Sequence edits in a nanobody designed against ribonuclease VapC

The target was the bacterial ribonuclease VapC: MTGVPAGLYLADTSAIARVRHEPVRAELTRLGKAGLLATCVVVDLEVLYSARTPAEYARTAALRAAGFVDLPPTPEIARRAREIQAMLARRSQHRAAGCPDILTAAIAEHYGAIVLHYDSDFDHIAAVSGLQTRWVVPRGSIS

The starting nanobody, numbered sequentially rather than by an antibody scheme, was: DVQLVESGGGLVQPGGSLRLSCAASESLFNFILMAWYRQGPGEQRELVAVISIQGRTWYADSVKGRFTISRDNAKNMVYLLMSNLRPEDTAVYYCNRLDEEPWGQGTQVTVSS

Co-folded model of the target and the binder:
Amino acid sequence: MTGVPAGLYLADTSAIARVRHEPVRAELTRLGKAGLLATCVVVDLEVLYSARTPAEYARTAALRAAGFVDLPPTPEIARRAREIQAMLARRSQHRAAGCPDILTAAIAEHYGAIVLHYDSDFDHIAAVSGLQTRWVVPRGSIS
Amino acid sequence: DVQLVESGGGLVQPGGSLRLSCAASESLFNFILMAWYRQGPGEQRELVAVISIQGRTWYADSVKGRFTISRDNAKNMVYLLMSNLRPEDTAVYYCNRLDEEPWGQGTQVTVSS
């Protein structure tokens, strides 16, 4: 095993976007101090898309590059993402999880990471895959 | 209370090296990310380098390959090793926990022939 620590949490955009809520910030801080936070290209692009200025974009990119372990995509991940959507389709659920969520899930599954989220789409994906997921704070405790 | 003390600046010729130090109070050193910033004459403060508590780093393109950030968690110290210095590196250098007050006094680096 080279380059990717065990026990990582891939922090989905749905969790990052809610960091203004103190319980979410506390959980992300706890995991970050332990060195357990991960990201991937999908989450990076979604988070950075929300930057309002070039300066904000650059600062956010620097913070993420230093603060998160990057989980790179592979051809196997791409094949797995297609399989996951197909399995959702057999349950008439392929429209319940969008492309970014499926790609994030396939990456997390491949590396054995837990998706840390606030988005029920990951429950649907976990039902048809080996994905481990965790609500960053209890569902319904924040908006 | 938050205290940051930068040191190690000075006058150096182009191509020279300096090692900056940042002593942080114990309450500050619990932060995941620490950074060096610099502010040149008449310029806005800009981010130079970032280091996580686990040692992961980021560098601005203007200093990549020449500067090295490091930290000693046991001593509550953050360092910036600056090599192959250029006149445009002239600035007051500050360390901090990413855009938060208070700021220290900084340490002046002047690169001049």

All structures and binding effects were computed rather than measured, and they may be mistaken.

The first mutant carried N30D in CDR1, and its predicted affinity was an improvement over the starting design. Like the asparagine, the aspartate only grazed target K33. Elsewhere, binder R56 gained a hydrogen bond to the backbone of target A66, and binder I53 lost its packing on target K33. A negative charge near the lysine may have helped, although no salt bridge formed. This mutant became the template, the best design so far and the basis for further edits.

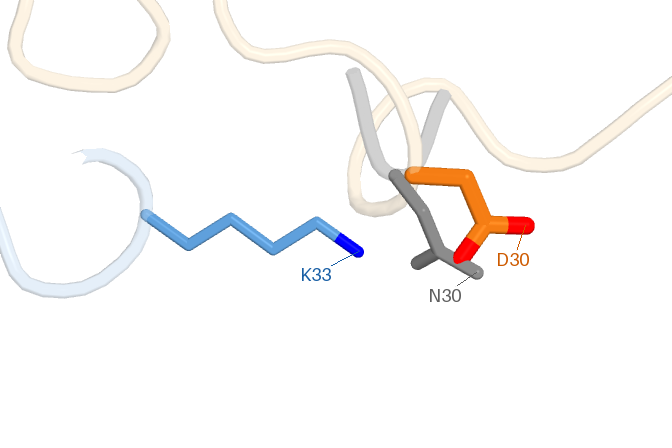
N30D beside target K33, with the old side chain in gray, the new one in orange and the target in blue. Throughout, dashed lines are the polar contacts of just the one model drawn; the description keeps to bonds found in a majority of the models.

With I32Y in CDR1, predicted binding stayed about the same. The isoleucine had packed against T29, G32 and K33 on a target helix, whereas the tyrosine kept only G32. However, binder D30 formed a salt bridge with target K33, and binder I53 regained contact with that lysine. These changes may have offset one another, and the template kept I32.

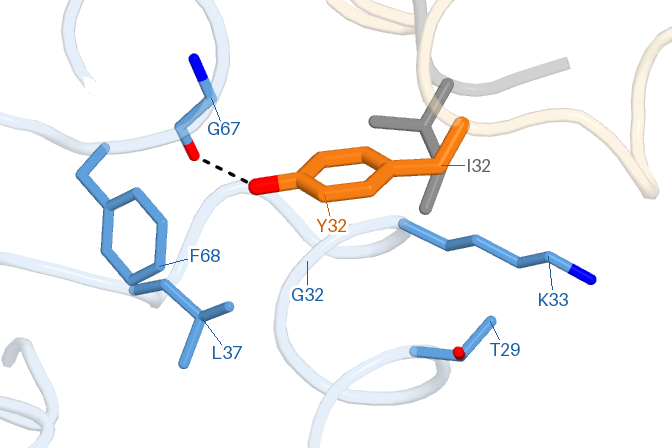
I32Y with target T29, G32, K33 and nearby residues.

Grafting L33N in CDR1 and S52N and W58F in CDR2 onto the template greatly loosened its modelled grip. In the template, binder L33 lay against target L63 and A66, binder S52 grazed A66, and binder W58 rested on A62. The mutant could not be placed reliably on the target and was discarded. A polar group in a hydrophobic contact and a smaller aromatic ring were both plausible costs, but their effects could not be separated.

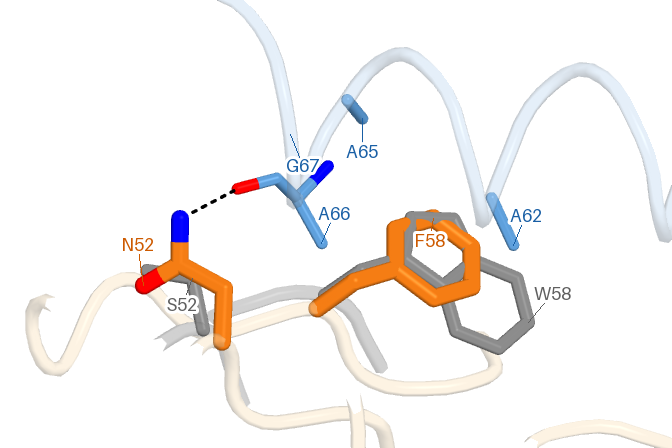
W58F and S52N with target A62, A65, A66 and G67.

For I53L in CDR2, computed affinity improved on that of the template. The isoleucine had scarcely reached target K33, while the leucine packed against it. The two side chains are the same size, so moving the branch farther from the backbone probably gave a better fit to the hydrocarbon stem of the lysine. L53 was carried forward.

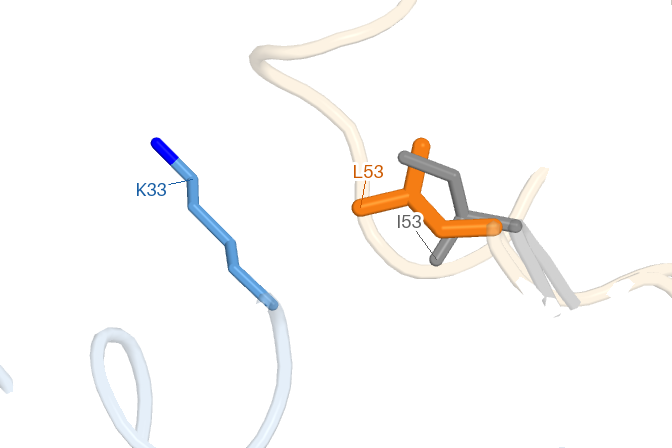
I53L beside target K33.

With L98Y in CDR3, predicted binding went down sharply. The leucine had packed on target L63 and made a backbone hydrogen bond to target R59. The tyrosine held no stable contact, and new packing between binder L47 and target R59 evidently did not compensate. Either the ring or its hydroxyl may have been hard to accommodate. The template kept L98.

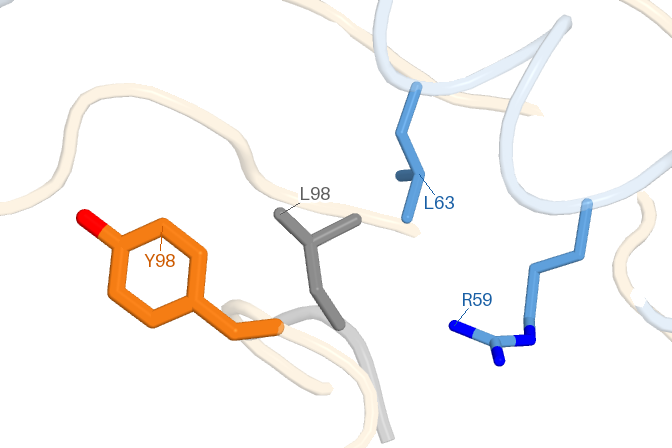
L98Y with target R59 and L63.

Adding F29Y, S52T, Q54E and L98M, spread over all three CDRs, weakened the template's expected hold severely. Binder F29 and S52 had made only marginal contacts. Binder Q54, by contrast, had hydrogen-bonded to the backbone of target K33 and packed on target G35, and binder L98 had engaged target R59 and L63. No dependable pose emerged, and the edits were dropped. Glutamate lacks the hydrogen-bond donor of glutamine, which offered one possible explanation among several.

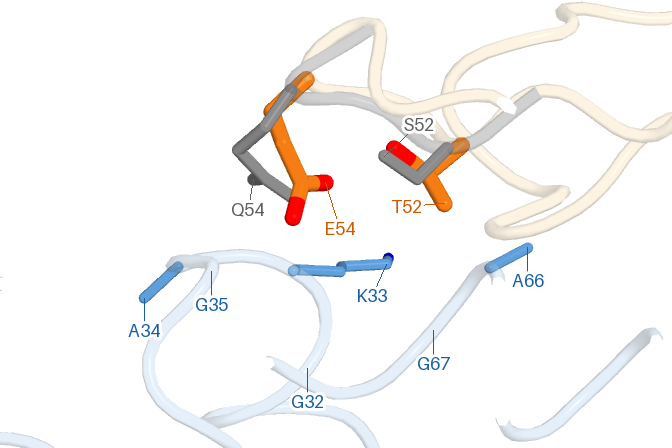
Q54E and S52T with target G32 to G35, A66 and G67.

The combination of L33V, L53F and D99G gave a large decline in predicted affinity from the template. It altered the packing of binder L33 on target L63 and A66 and of binder L53 on target K33. It also removed the CDR3 carboxylate that had formed a salt bridge with target R59. The mutant's position on the target was uncertain, so the decline could not be traced to one contact, and the template was retained.

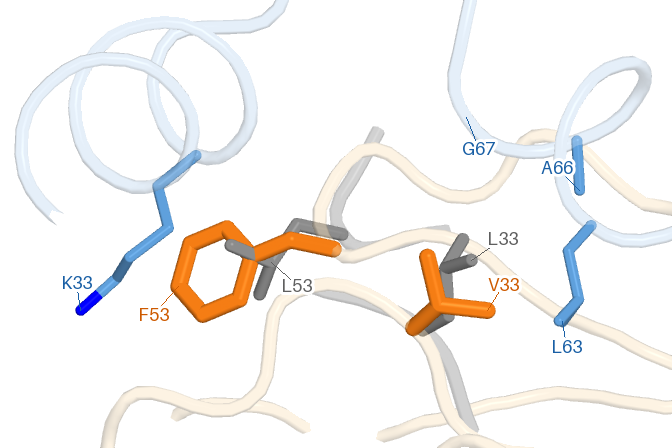
L33V and L53F with target K33, L63, A66 and G67.

With L98R alone, computed binding fell steeply. No credible bound arrangement replaced the one in which the leucine had contacted target R59 and L63. A long, positively charged side chain was probably a poor match for a site formed by a leucine and another arginine. The edit was not kept.

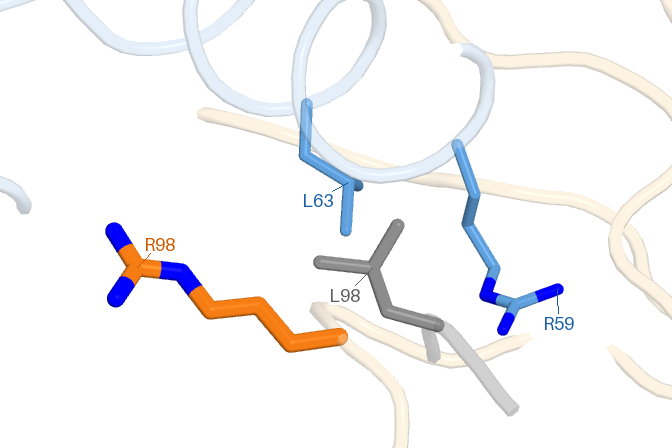
L98R with target R59 and L63.

Grafting L98F onto the template improved its predicted grip. The phenylalanine lacked the backbone hydrogen bond to target R59 but packed on both R59 and L63, and binder R56 gained packing on target F68. The site could therefore accept an aromatic ring, which suggested that the hydroxyl had been the difficulty with tyrosine. F98 entered the template.

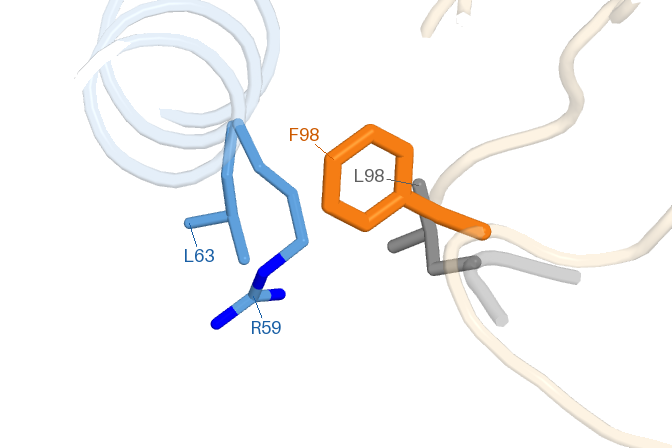
L98F with target R59 and L63.

For the mutant combining D30Y, V50M, S52I and Q54S, modelled affinity was far below that of the template. Binder V50 had packed on target A66, with binder S52 just touching it, and both were given larger side chains. Binder D30 had lain near target K33, and binder Q54 had bonded to that lysine's backbone. Crowding around the alanine or the short reach of serine might have been responsible, but there was no reliable pose to confirm either. None of the edits was retained.

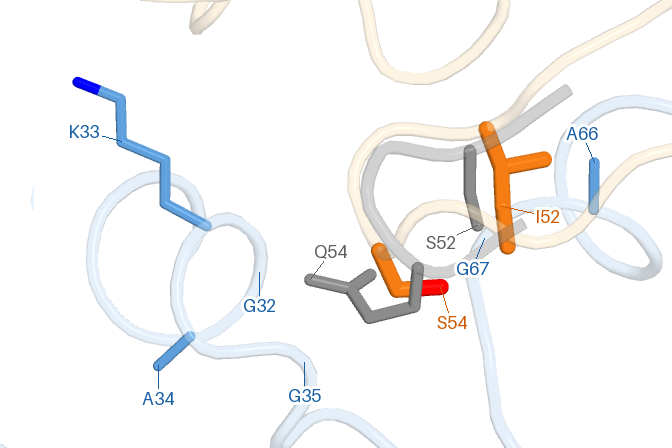
Q54S and S52I with target G32 to G35, A66 and G67.

With D30S, L33A and S52T together, expected binding dropped a long way, and the template stayed as it was. The new contacts could not be established. Of the original binder residues, only L33 had packed substantially, against target L63 and A66. Trimming it to alanine was a plausible cause, although the other two edits could have contributed.

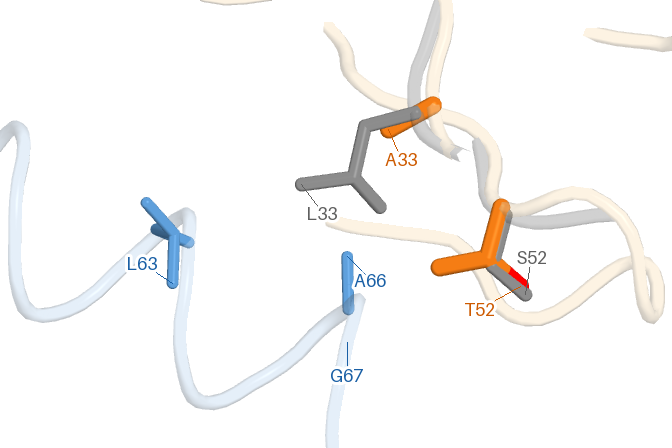
L33A and S52T, laid onto the template's pose, with target L63, A66 and G67.

Introducing D30E, S52N and F98D tightened the template's computed hold on the target. The longer glutamate formed a salt bridge with target K33, and the asparagine hydrogen-bonded to the backbone of target A66, each replacing a glancing contact. The aspartate gave up the ring's packing and only brushed target L63, but binder L47 and V50 now packed on target R59 and L63, respectively. The gains apparently outweighed the loss of the ring, and a negative charge may have been tolerable near the arginine. All three edits were carried forward.

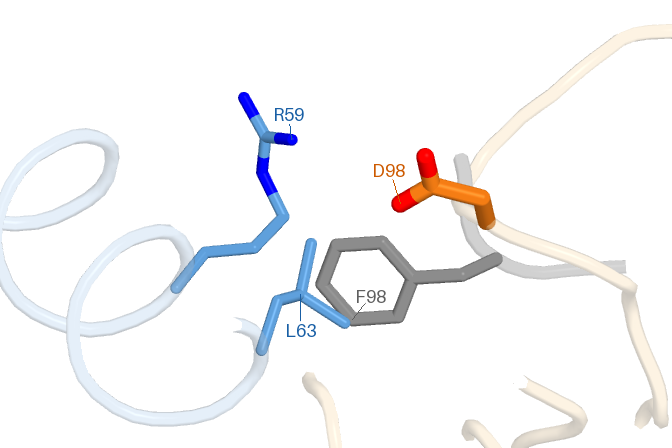
F98D with target R59 and L63.

The next mutant carried F29Y, I32W and the reversions N52S and D98F, and its predicted affinity was an improvement over the template. The tryptophan kept the isoleucine's contacts with target T29, G32 and K33, extended to L37, L63 and G67, and hydrogen-bonded to the backbone of G32. Binder F98 again packed on target R59 and L63, and binder S52 maintained the bond to the A66 backbone, joined there by binder R56. Binder Y29 made no lasting contact, where phenylalanine had grazed target K33.

In the same mutant, binder E30 exchanged its salt bridge with target K33 for a backbone hydrogen bond, while binder L33 and L47 lost their packing on target L63 and R59, respectively. The broad indole, spanning two target helices, was a likely contributor to the gain, though this mutant did not isolate it. All four edits passed into the template.

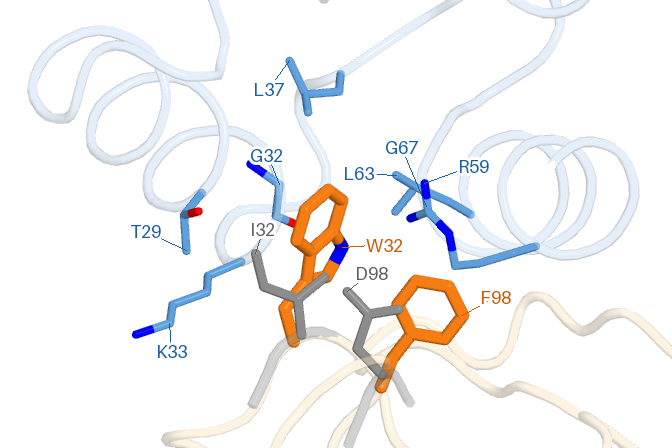
I32W and D98F with target T29, G32, K33, L37, R59, L63 and G67.

With F98R, modelled binding went down. The arginine found no stable contact to replace the ring's packing on target R59 and L63. Binder S52 and R56 lost their bonds to target A66, and binder W32 traded target L63 for F68, although binder E30 recovered its salt bridge and binder L33 its contact with L63. As with L98R, repulsion from target R59 was a reasonable inference. The template kept F98.

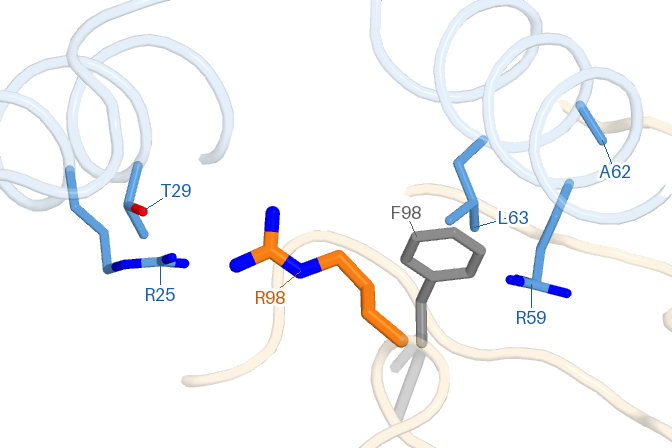
F98R with target R59, A62, L63 and nearby residues.

Grafting E30Q onto the template left its predicted grip essentially unchanged. Glutamine made the same backbone hydrogen bond to target K33 as glutamate, which suggested that the charge mattered little in this setting. E30 was retained.

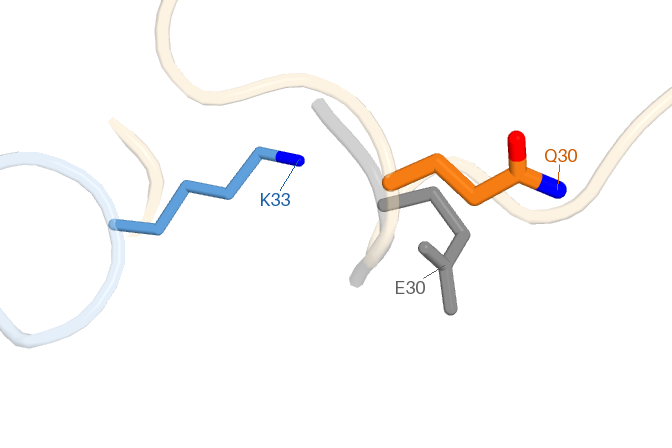
E30Q beside target K33.

For W32Y, computed affinity declined from that of the template. The tyrosine still packed on target G32, K33 and G67, but it lost T29, L37 and L63, and its hydrogen bond went to the backbone of G67 instead of G32. This single edit supported a contribution from the tryptophan itself, probably through the wider reach of its fused rings. W32 stayed in place.

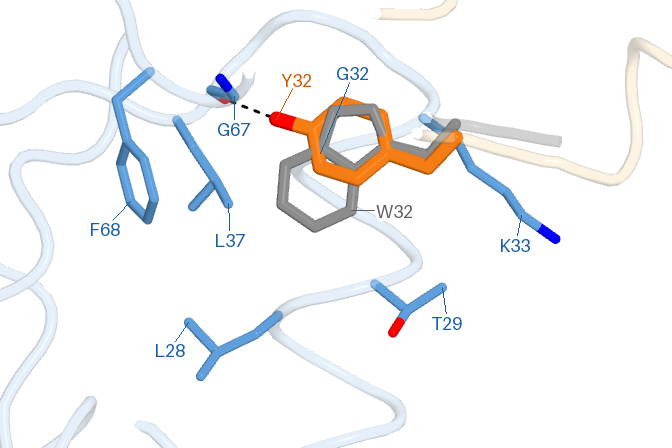
W32Y with target T29, G32, K33, L37, G67 and nearby residues.

With W32D, T57N, W58Y and F98Q, predicted binding fell greatly. The aspartate retained only target K33 from the tryptophan's broad footprint, and the glutamine lost the packing on target R59 and L63. Binder N57 lost the threonine's light contact with target A65 and A66, whereas binder Y58 still covered A62 and A65. Other contacts shifted in both directions. Replacing the aromatic residues at binder positions 32 and 98 with polar ones was the likeliest cause, and the mutant was set aside.

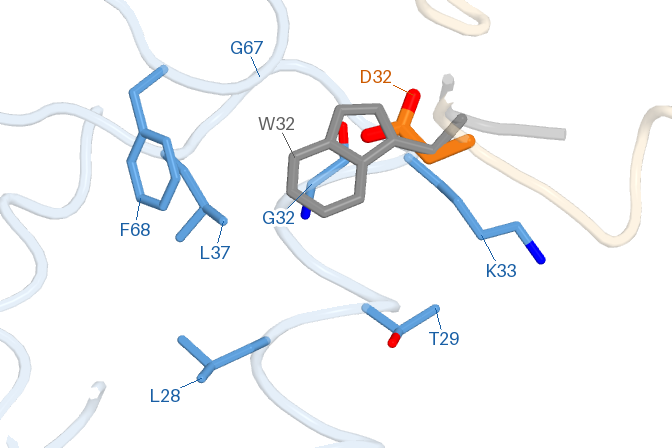
W32D with target T29, G32, K33, L37, G67 and nearby residues.

The best design overall differed from the start by F29Y, N30E, I32W, I53L and L98F, and it was predicted to bind far better, with a confidently modelled interface. Its sequence was: DVQLVESGGGLVQPGGSLRLSCAASESLYEFWLMAWYRQGPGEQRELVAVISLQGRTWYADSVKGRFTISRDNAKNMVYLLMSNLRPEDTAVYYCNRFDEEPWGQGTQVTVSS

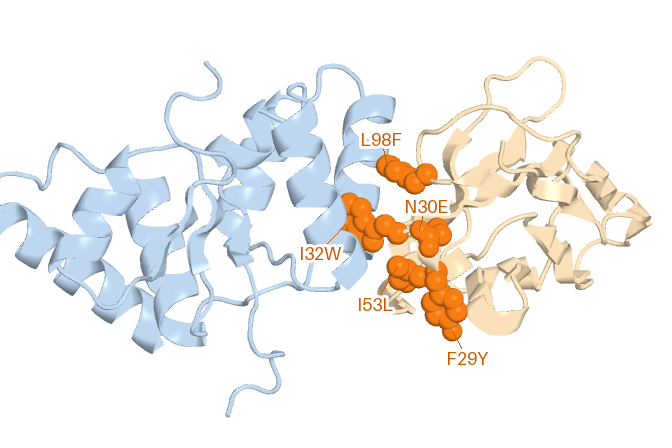
The final complex, with the target in pale blue, the binder in pale orange and the side chains that differ from the start as orange spheres.

Taken together, the predictions favored hydrophobic packing across two target helices, supported by hydrogen bonds to exposed backbone. At binder position 32 they preferred tryptophan, which reached from target T29 and G32 across to L63 and G67, over tyrosine. At position 98, single edits favored phenylalanine against target R59 and L63 and argued against tyrosine and arginine, although aspartate was tolerated in one combination. At position 53, leucine suited target K33 better than isoleucine. Position 30 accepted glutamate or glutamine about equally in the final design.

The rest of the favored interface comprised binder L33 and V50 on target A66, an aromatic residue at binder position 58 over target A62 and A65, polar binder residues S52, Q54 and R56 bonded to the target backbone, and acidic binder D99 paired with target R59. Every mutant that changed binder L33, V50, Q54, W58 or D99 was predicted to bind far worse. Those edits always came with others, so the predictions favored preserving these residues without showing that any one was indispensable.